The starting design was a minibinder of 67 residues that rested its first helix and first strand against the target, an Asp23/Gls24 family envelope stress response protein from the Terrabacteria group.

Target sequence: MVGERRLGSIEISPVAIASIASQAVLGCYGVVGMASRTIRAGLAEKVHPTDTPRKGVDVALVEDRIIIDLYVIMEYGVRVSEVAHNIMQSVKFNVEKALGVAVAEVNVYVQGLRISDPG

Starting design: PSPKEIPEAQLIDLFYLQAFQSPGKEFKLLWDKQFEALVSKKEFEKLKNNFIKETGLPVKIELVKEN

Predicted structure:
Amino acid sequence: MVGERRLGSIEISPVAIASIASQAVLGCYGVVGMASRTIRAGLAEKVHPTDTPRKGVDVALVEDRIIIDLYVIMEYGVRVSEVAHNIMQSVKFNVEKALGVAVAEVNVYVQGLRISDPG
Amino acid sequence: PSPKEIPEAQLIDLFYLQAFQSPGKEFKLLWDKQFEALVSKKEFEKLKNNFIKETGLPVKIELVKEN
């Protein structure tokens, strides 16, 4: 159990950041879901199916800088760059608002394009 | 029958995003059955290589499968 009592210190849990970021991304128009990270060949050596408590969200804390990398699946037919910018803005806003911290970068990597159920 | 193609414009948009997010860095794009049904690996690579040739922007995307 990773307990964060309140915002007022620099030590913010990456799990909390990832949770808020994931919720913000999934609320954005044009996002179908989060993609799991894909690990390249050498599977026996580099496969880590258990390292991401939030699918498709990587958080890096470098000194005072928070960098959030997002791996998303977008809907077929959307403008990828527009959806990506909306994601970046929404995630930065929601994380900063919820945790009282500054987010230095939000990067969006599109890992798939899906067709929503046409029905 | 499902829709058969991802629009070329959408892939070009993705290439631009990748080029500006991580210039020159490798990025792996999940290539599953749904994506494969829309664009072949050969067509994807052709589009990517043509984009690099036309724009001069570095795009390093490799199609990968996760099992």
């Amino acid at each position: 159990m990773v307990g964060e009592r309140r915002l007022g210190s620099i030590e913010i849990s990456p799990v909390a950041i990832a949770s808020i970021a994931s919720q913000a991304v999934l609320g954005c128009y044009g996002v179908v879901g989060m993609a799991s990270r894909t690990i390249r060949a050498g599977l026996a050596e580099k496969v880590h199916p258990t390292d991401t408590p939030r699918k498709g969200v990587d958080v890096a804390l470098v000194e005072d800088r928070i960098i959030i990398d997002l791996y998303v699946i977008m809907e077929y037919g959307v403008r990828v760059s527009e959806v990506a910018h909306n994601i970046m803005q929404s995630v930065k806003f929601n994380v900063e608002k919820a945790l009282g911290v500054a987010v230095a970068e939000v990067n969006v990597y599109v890992q798939g394009l899906r067709i929503s159920d046409p029905g | 029958p499902s829709p058969k193609e991802i629009p070329e414009a959408q892939l070009i948009d993705l290439f631009y995003l990748q080029a500006f997010q991580s210039p020159g860095k490798e990025f792996k794009l999940l290539w599953d059955k749904q994506f494969e049904a829309l664009v072949s690996k050969k067509e994807f690579e052709k589009l990517k290589n043509n984009f690099i040739k036309e724009t001069g922007l570095p795009v390093k995307i490799e199609l990968v499968k996760e099992n």

Along that helix, binder Q10 and D13 hydrogen bonded to the target backbone between E75 and S81, while L14 and L17 met target V110 and A84. The strand lay along target Y109 to G112, and the following loop and second helix reached R114 and I115. Nothing was assayed: all structures and effects on binding were computed predictions. Each mutant was made from, and compared with, the best design so far, termed the reference.

The first mutant carried P to K at position 3, in the first helix, where the proline had no stable contact with the target. On this prediction, the swap made no difference to binding. The lysine found no lasting partner either, and the reference stood.

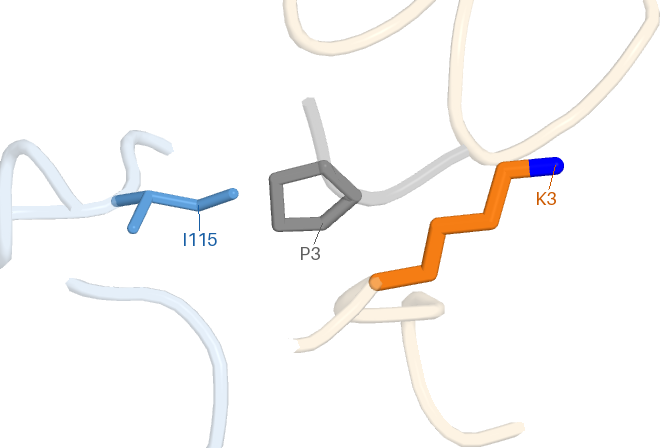
P to K at position 3 and target I115, with the old side chain in gray, the new in orange and the target residue in blue. Throughout, dashed lines are the polar contacts of just the one model drawn; the text follows the consensus of the predictions, so the two can differ.

In the first strand, L to G at position 30 replaced a residue whose backbone hydrogen bonded to that of target Q111. Under this swap, predicted binding was unaffected, and leucine was retained. The mutant could not be placed reliably, although a backbone bond could in principle survive without the side chain.

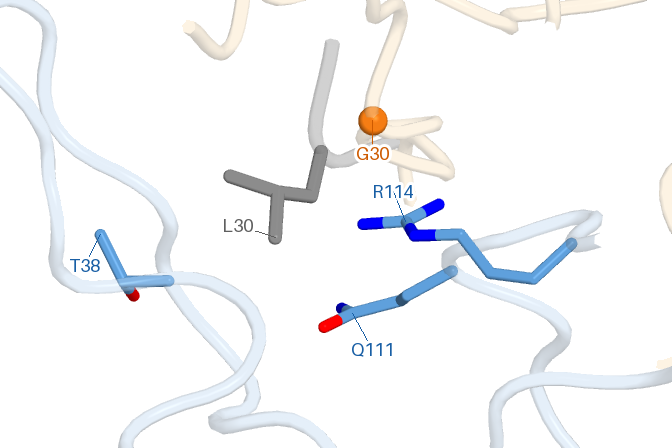
L to G at position 30, with target T38, Q111 and R114.

Q to Y at position 10 replaced a glutamine that bonded to the backbone of target E75, G77 and V78 and lay against Y76, G77, V80 and L113. The calculation suggested poorer binding, and the swap was dropped. The mutant's placement was uncertain, but a bulky ring probably could not reproduce the amide's hydrogen bonds.

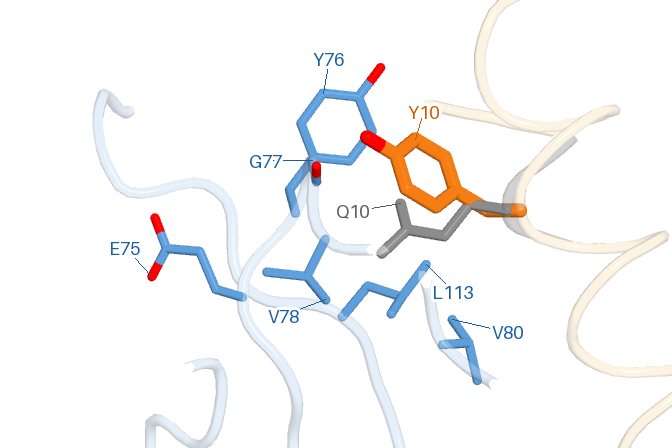
Q to Y at position 10, with target E75 to V78, V80 and L113.

D to E at position 32 was combined with E to N at position 62. The loop aspartate formed a salt bridge with target R114, whereas the glutamate, in the second strand, had no regular partner. In silico, the pair lowered affinity, and it was discarded. No dependable complex emerged; since the charge at position 32 was conserved, any penalty there might reflect the longer side chain.

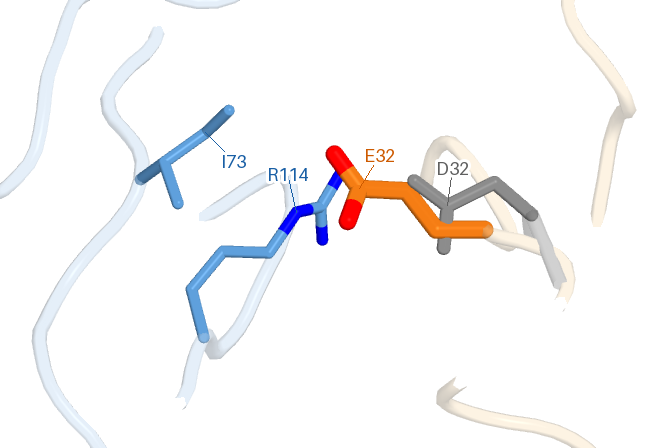
D to E at position 32, overlaid on the reference pose, with target I73 and R114.

The next case, F to A at position 27, removed a first-strand ring that rested on target Y109, V110 and Q111. It did not change predicted binding, and the reference was kept. The ring seemed dispensable, though the modelled complex was too uncertain to show why.

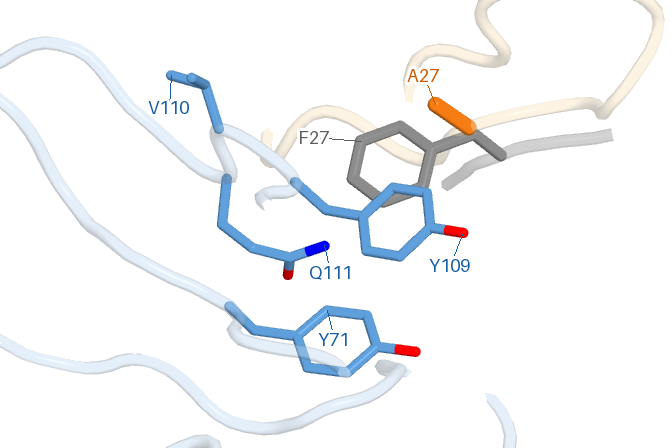
F to A at position 27, with target Y71, Y109, V110 and Q111.

F to E at position 27 exchanged the same ring, beside target Y109 to Q111, for a carboxylate. The prediction was for weaker binding, so phenylalanine stayed. No reliable structure was obtained, but because alanine had been tolerated, the cost more likely came from putting charge against a largely nonpolar patch than from losing the ring.

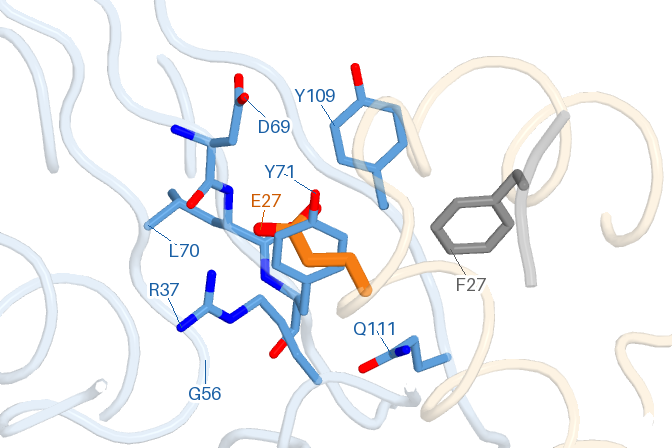
F to E at position 27, overlaid on the reference pose, with target residues including D69, Y71, Y109 and Q111.

E to N at position 62 was then made alone, at a site without steady target contact. With this swap, computed binding was unaffected, and it was not retained. The asparagine also lacked a partner, which pointed to position 32 as the source of the earlier double mutant's loss.

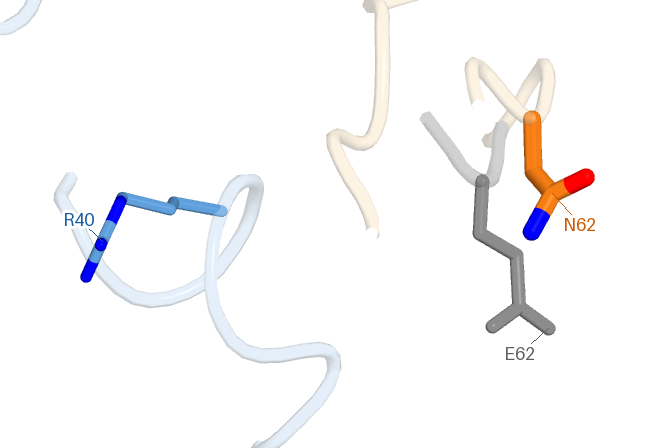
E to N at position 62, with target R40.

D to Y at position 32 came with V to N at position 64, replacing the partner of target R114 and a second-strand valine with no persistent contact. Modelling suggested poorer binding, and both were set aside. Loss of the salt bridge was a plausible cause, but the binder's position was unresolved and neither swap was isolated.

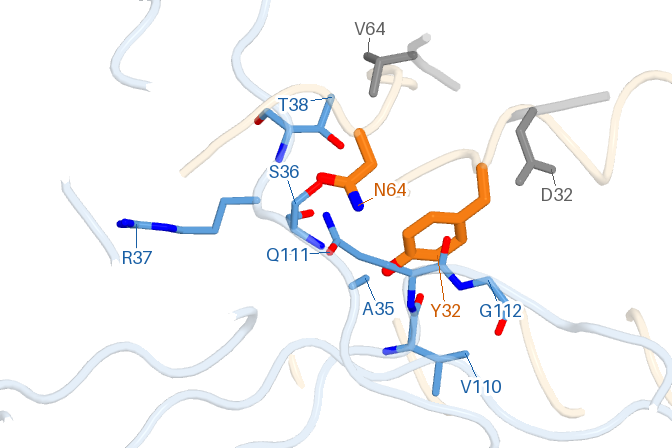
D to Y at position 32 and V to N at position 64, overlaid on the reference pose, with target A35 to T38 and V110 to G112.

Q to P at position 21 altered the end of the first helix, where glutamine touched target N107. In silico, the swap reduced affinity, and it was rejected. No trustworthy arrangement was found; proline, which lacks a backbone amide hydrogen, may have distorted the last helical turn.

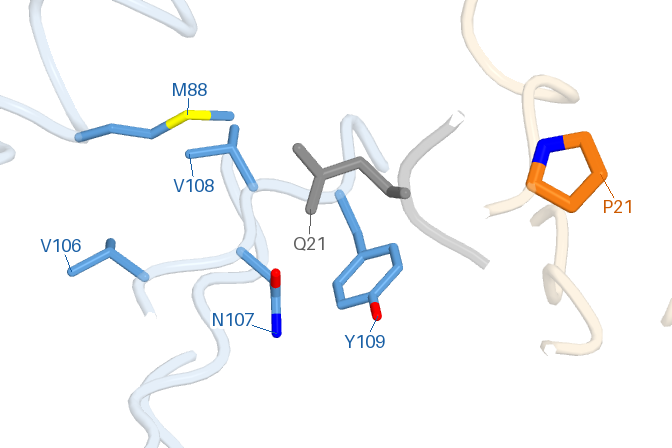
Q to P at position 21, overlaid on the reference pose, with target M88 and V106 to Y109.

Another mutant joined Q to L at position 10 with K to E at position 28. The glutamine bonded to the target backbone around G77, while the first-strand lysine only grazed target T38 and Q111. The pair left predicted binding unchanged and was not adopted. L10 kept the packing but lost the hydrogen bonds, whereas E28 lay against target T38, I39 and R40, bonded to the backbone of the latter two, and made a backbone hydrogen bond with Q111. A gain at one site may have offset a loss at the other.

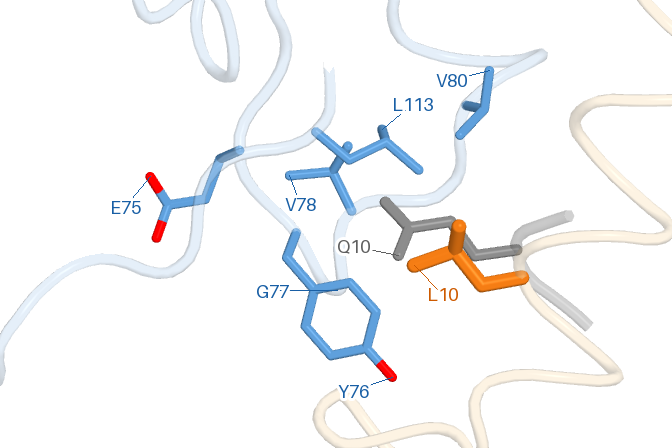
Q to L at position 10, with target E75 to V78, V80 and L113.

D to L at position 13 accompanied L to S at position 30. The aspartate bonded to the backbone of target V80 and S81 and to the S81 side chain, and the leucine's backbone paired with target Q111. On this prediction, the two swaps weakened binding, and neither was kept. The geometry remained doubtful. Since position 30 had tolerated glycine, the likelier cause was losing an aspartate suited to capping the start of a target helix.

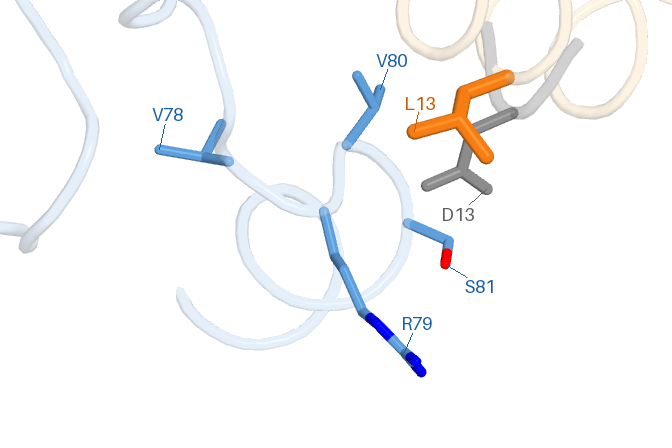
D to L at position 13, overlaid on the reference pose, with target V78 to S81.

L to F at position 57 enlarged a loop residue that had no sustained contact with the target. Under this swap, modelled binding stayed about the same, as the phenylalanine's similar lack of contacts would suggest. The starting design remained the reference.

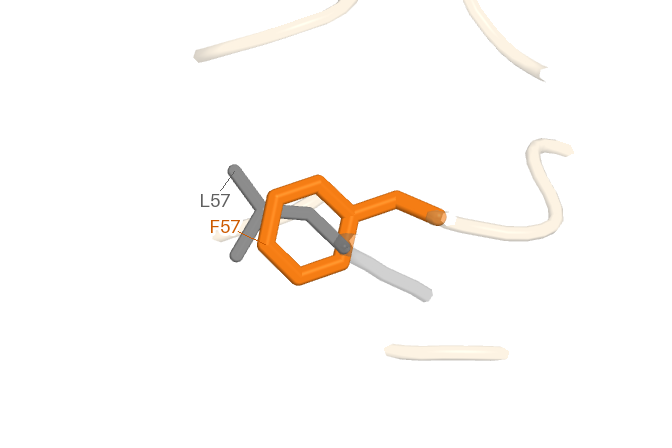
L to F at position 57, with no target residue near enough to be drawn.

L to Y at position 17 was paired with S to F at position 22. The leucine touched target A84, and the serine, in the loop after the first helix, hydrogen bonded to target Y109. The calculation suggested far better binding, and this mutant became the reference. Y17 lay against target V80, S81, A84, M88 and V110 and bonded to the backbone of V108, while F22 covered N107, V108 and Y109. Together the rings probably buried enough surface to outweigh the packing lost by binder Q10, D13 and Q21 against target V80, S81 and N107, respectively.

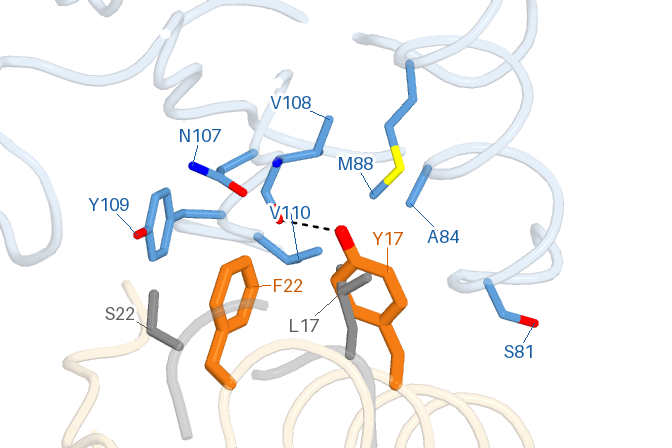
L to Y at position 17 and S to F at position 22, with target S81, A84, M88 and N107 to V110.

Next came F to S at position 22 with L to F at position 30, replacing the ring over target N107 to Y109 and the leucine that both touched and bonded to target Q111. The pair hurt predicted binding severely and was discarded. S22 merely brushed Y109. F30 kept the backbone bond to Q111 but not the packing, and binder K28 lost a backbone bond to that residue. Removal of the ring at position 22 was the likeliest cause, though position 30 may have contributed.

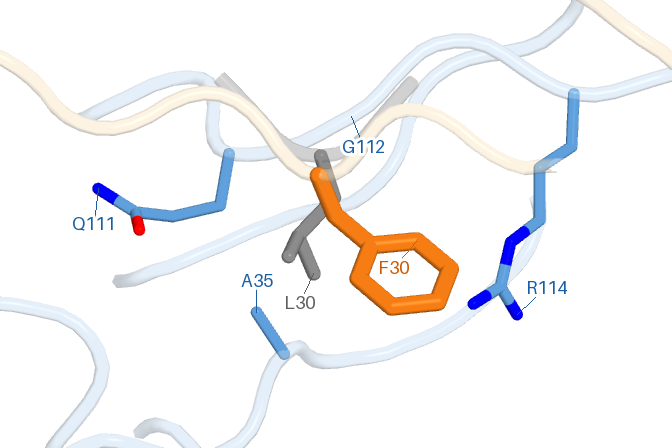
L to F at position 30, with target A35, Q111, G112 and R114.

In the second helix, F to N at position 35 replaced a ring that leaned on target L113. In silico, the swap raised affinity, and it was carried forward. The asparagine hydrogen bonded to target Y76 and the backbone of L113, although binder P7 lost contact with Y76. A small amide apparently suited these polar groups better than a ring unable to form such bonds.

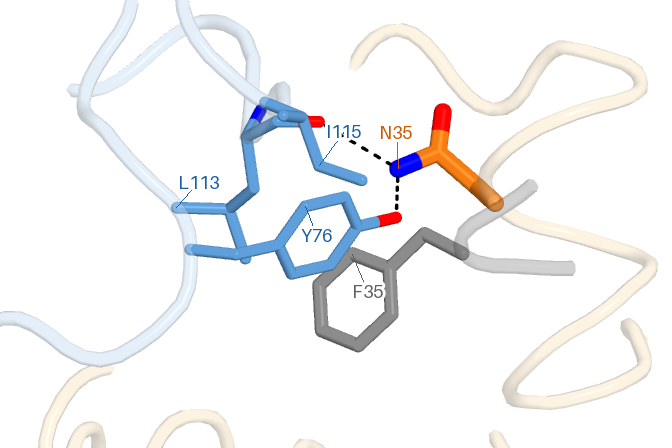
F to N at position 35, with target Y76, L113 and I115.

Y to S at position 17 shortened the residue that spanned target V80, S81, A84 and M88 and bonded to the V108 backbone. Binding was predicted to be far weaker, and tyrosine was retained. The serine touched only S81, its hydroxyl presumably unable to reach V108. Binder Q21 and F27 also lost contact with target M88 and V110, respectively, while L30 gained contact with I39.

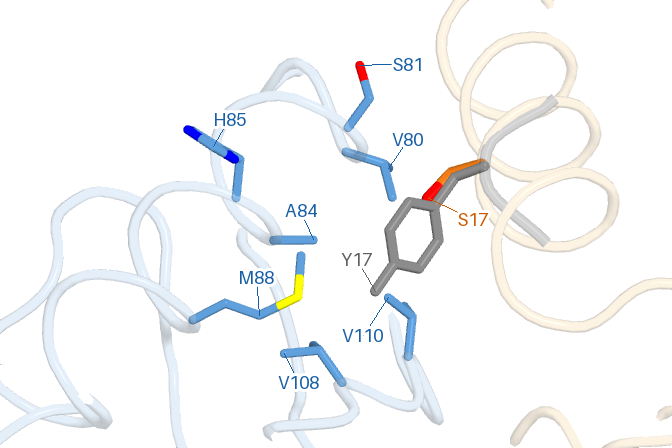
Y to S at position 17, with target residues including S81, A84, M88 and V108.

P to K at position 3 was repeated in the current reference, where the proline still had no stable partner. With the swap, computed binding was again unaffected. The lysine made no lasting contact and was not kept.

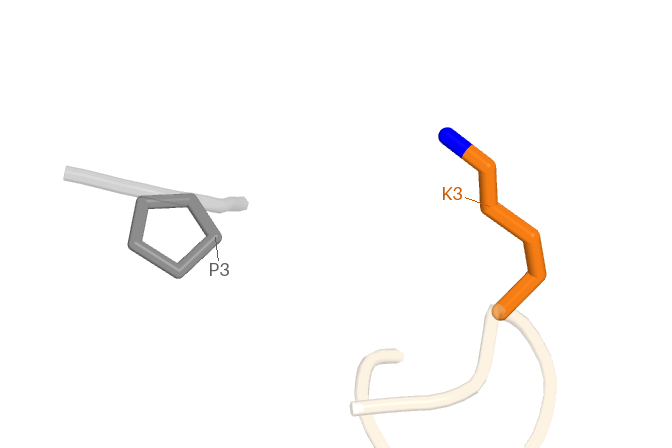
P to K at position 3, with the reference binder overlaid on the mutant's pose and no target residue close enough to draw.

Y to V at position 17 put a small, branched side chain in place of the ring that bridged the target helix and the V108 backbone. Modelling suggested much poorer binding, and the reference stood. Valine touched target V80 and S81 but missed A84 and M88 and offered no hydrogen bond. Binder Q21 also lost target M88, while P7 regained Y76. Nonpolar character alone seemed insufficient without the tyrosine's reach.

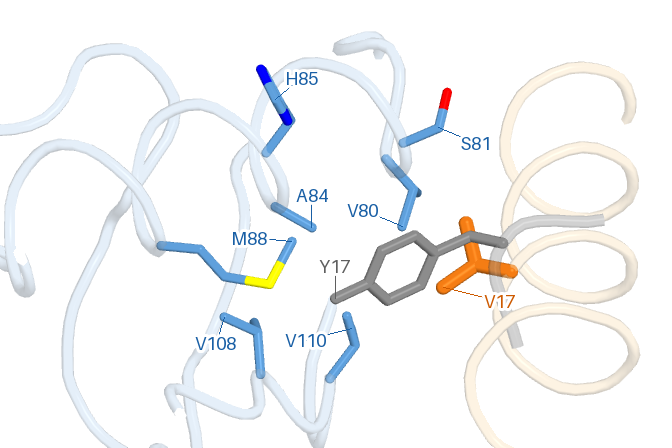
Y to V at position 17, with target residues including V80, S81, M88 and V108.

P to L at position 7 changed a first-helix residue that had no steady target contact in the reference. In silico, the swap increased affinity, and it was adopted. The leucine settled against target Y76, binder P3 gained a backbone hydrogen bond to that residue, and L30 met target I39. Meanwhile, binder F27 lost contact with V110, and N35 lost its bond to Y76. Added packing, perhaps with a more regular helix, could explain the gain.

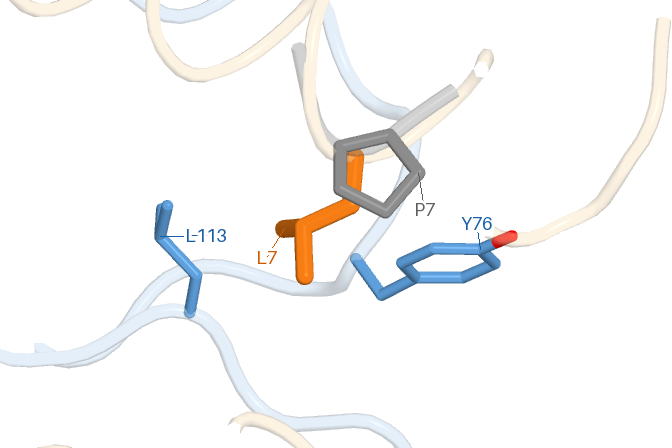
P to L at position 7, with target Y76 and L113.

This mutant was the best design overall and was predicted to bind far better than the start. It carried P to L at position 7, L to Y at position 17, S to F at position 22 and F to N at position 35.

Final design: PSPKEILEAQLIDLFYYQAFQFPGKEFKLLWDKQNEALVSKKEFEKLKNNFIKETGLPVKIELVKEN

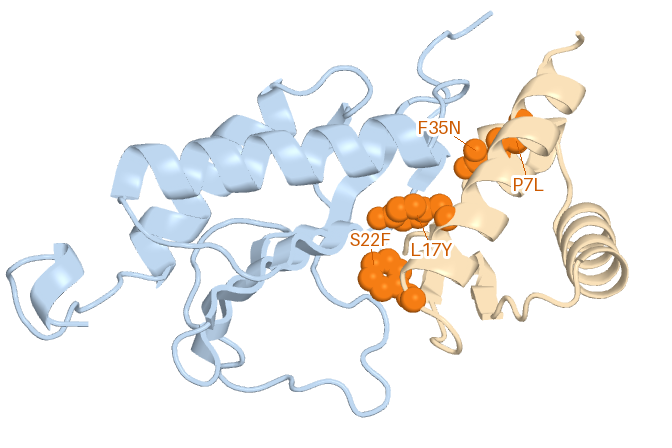
The final complex, with the target in pale blue, the binder in pale orange and side chains that differ from the start as orange spheres.

Taken together, the predictions favored an aromatic centre for the interface. The clearest preference was for tyrosine at binder position 17, long enough to cover the target helix from V80 to M88 and bond to the V108 backbone. Phenylalanine at position 22 extended the packing over target N107 to Y109, although it was never varied alone. Around this centre, they favored leucine at position 7 against target Y76 and a small amide at position 35 facing the L113 backbone.

The predictions also favored keeping the binder's hydrogen bonds to the target backbone, through glutamine at position 10, aspartate at position 13 and the main chain at position 30, although leucine at position 10 was tolerated alongside glutamate at position 28. Aspartate appeared preferable at position 32, even though its salt bridge was absent from the final model; the evidence for both aspartates came from double mutants. The swaps tried at positions 3, 57 and 62 mattered little. The choices to avoid, on these predictions, were tyrosine at position 10, proline at position 21, glutamate at position 27 and, above all, a small side chain at position 17.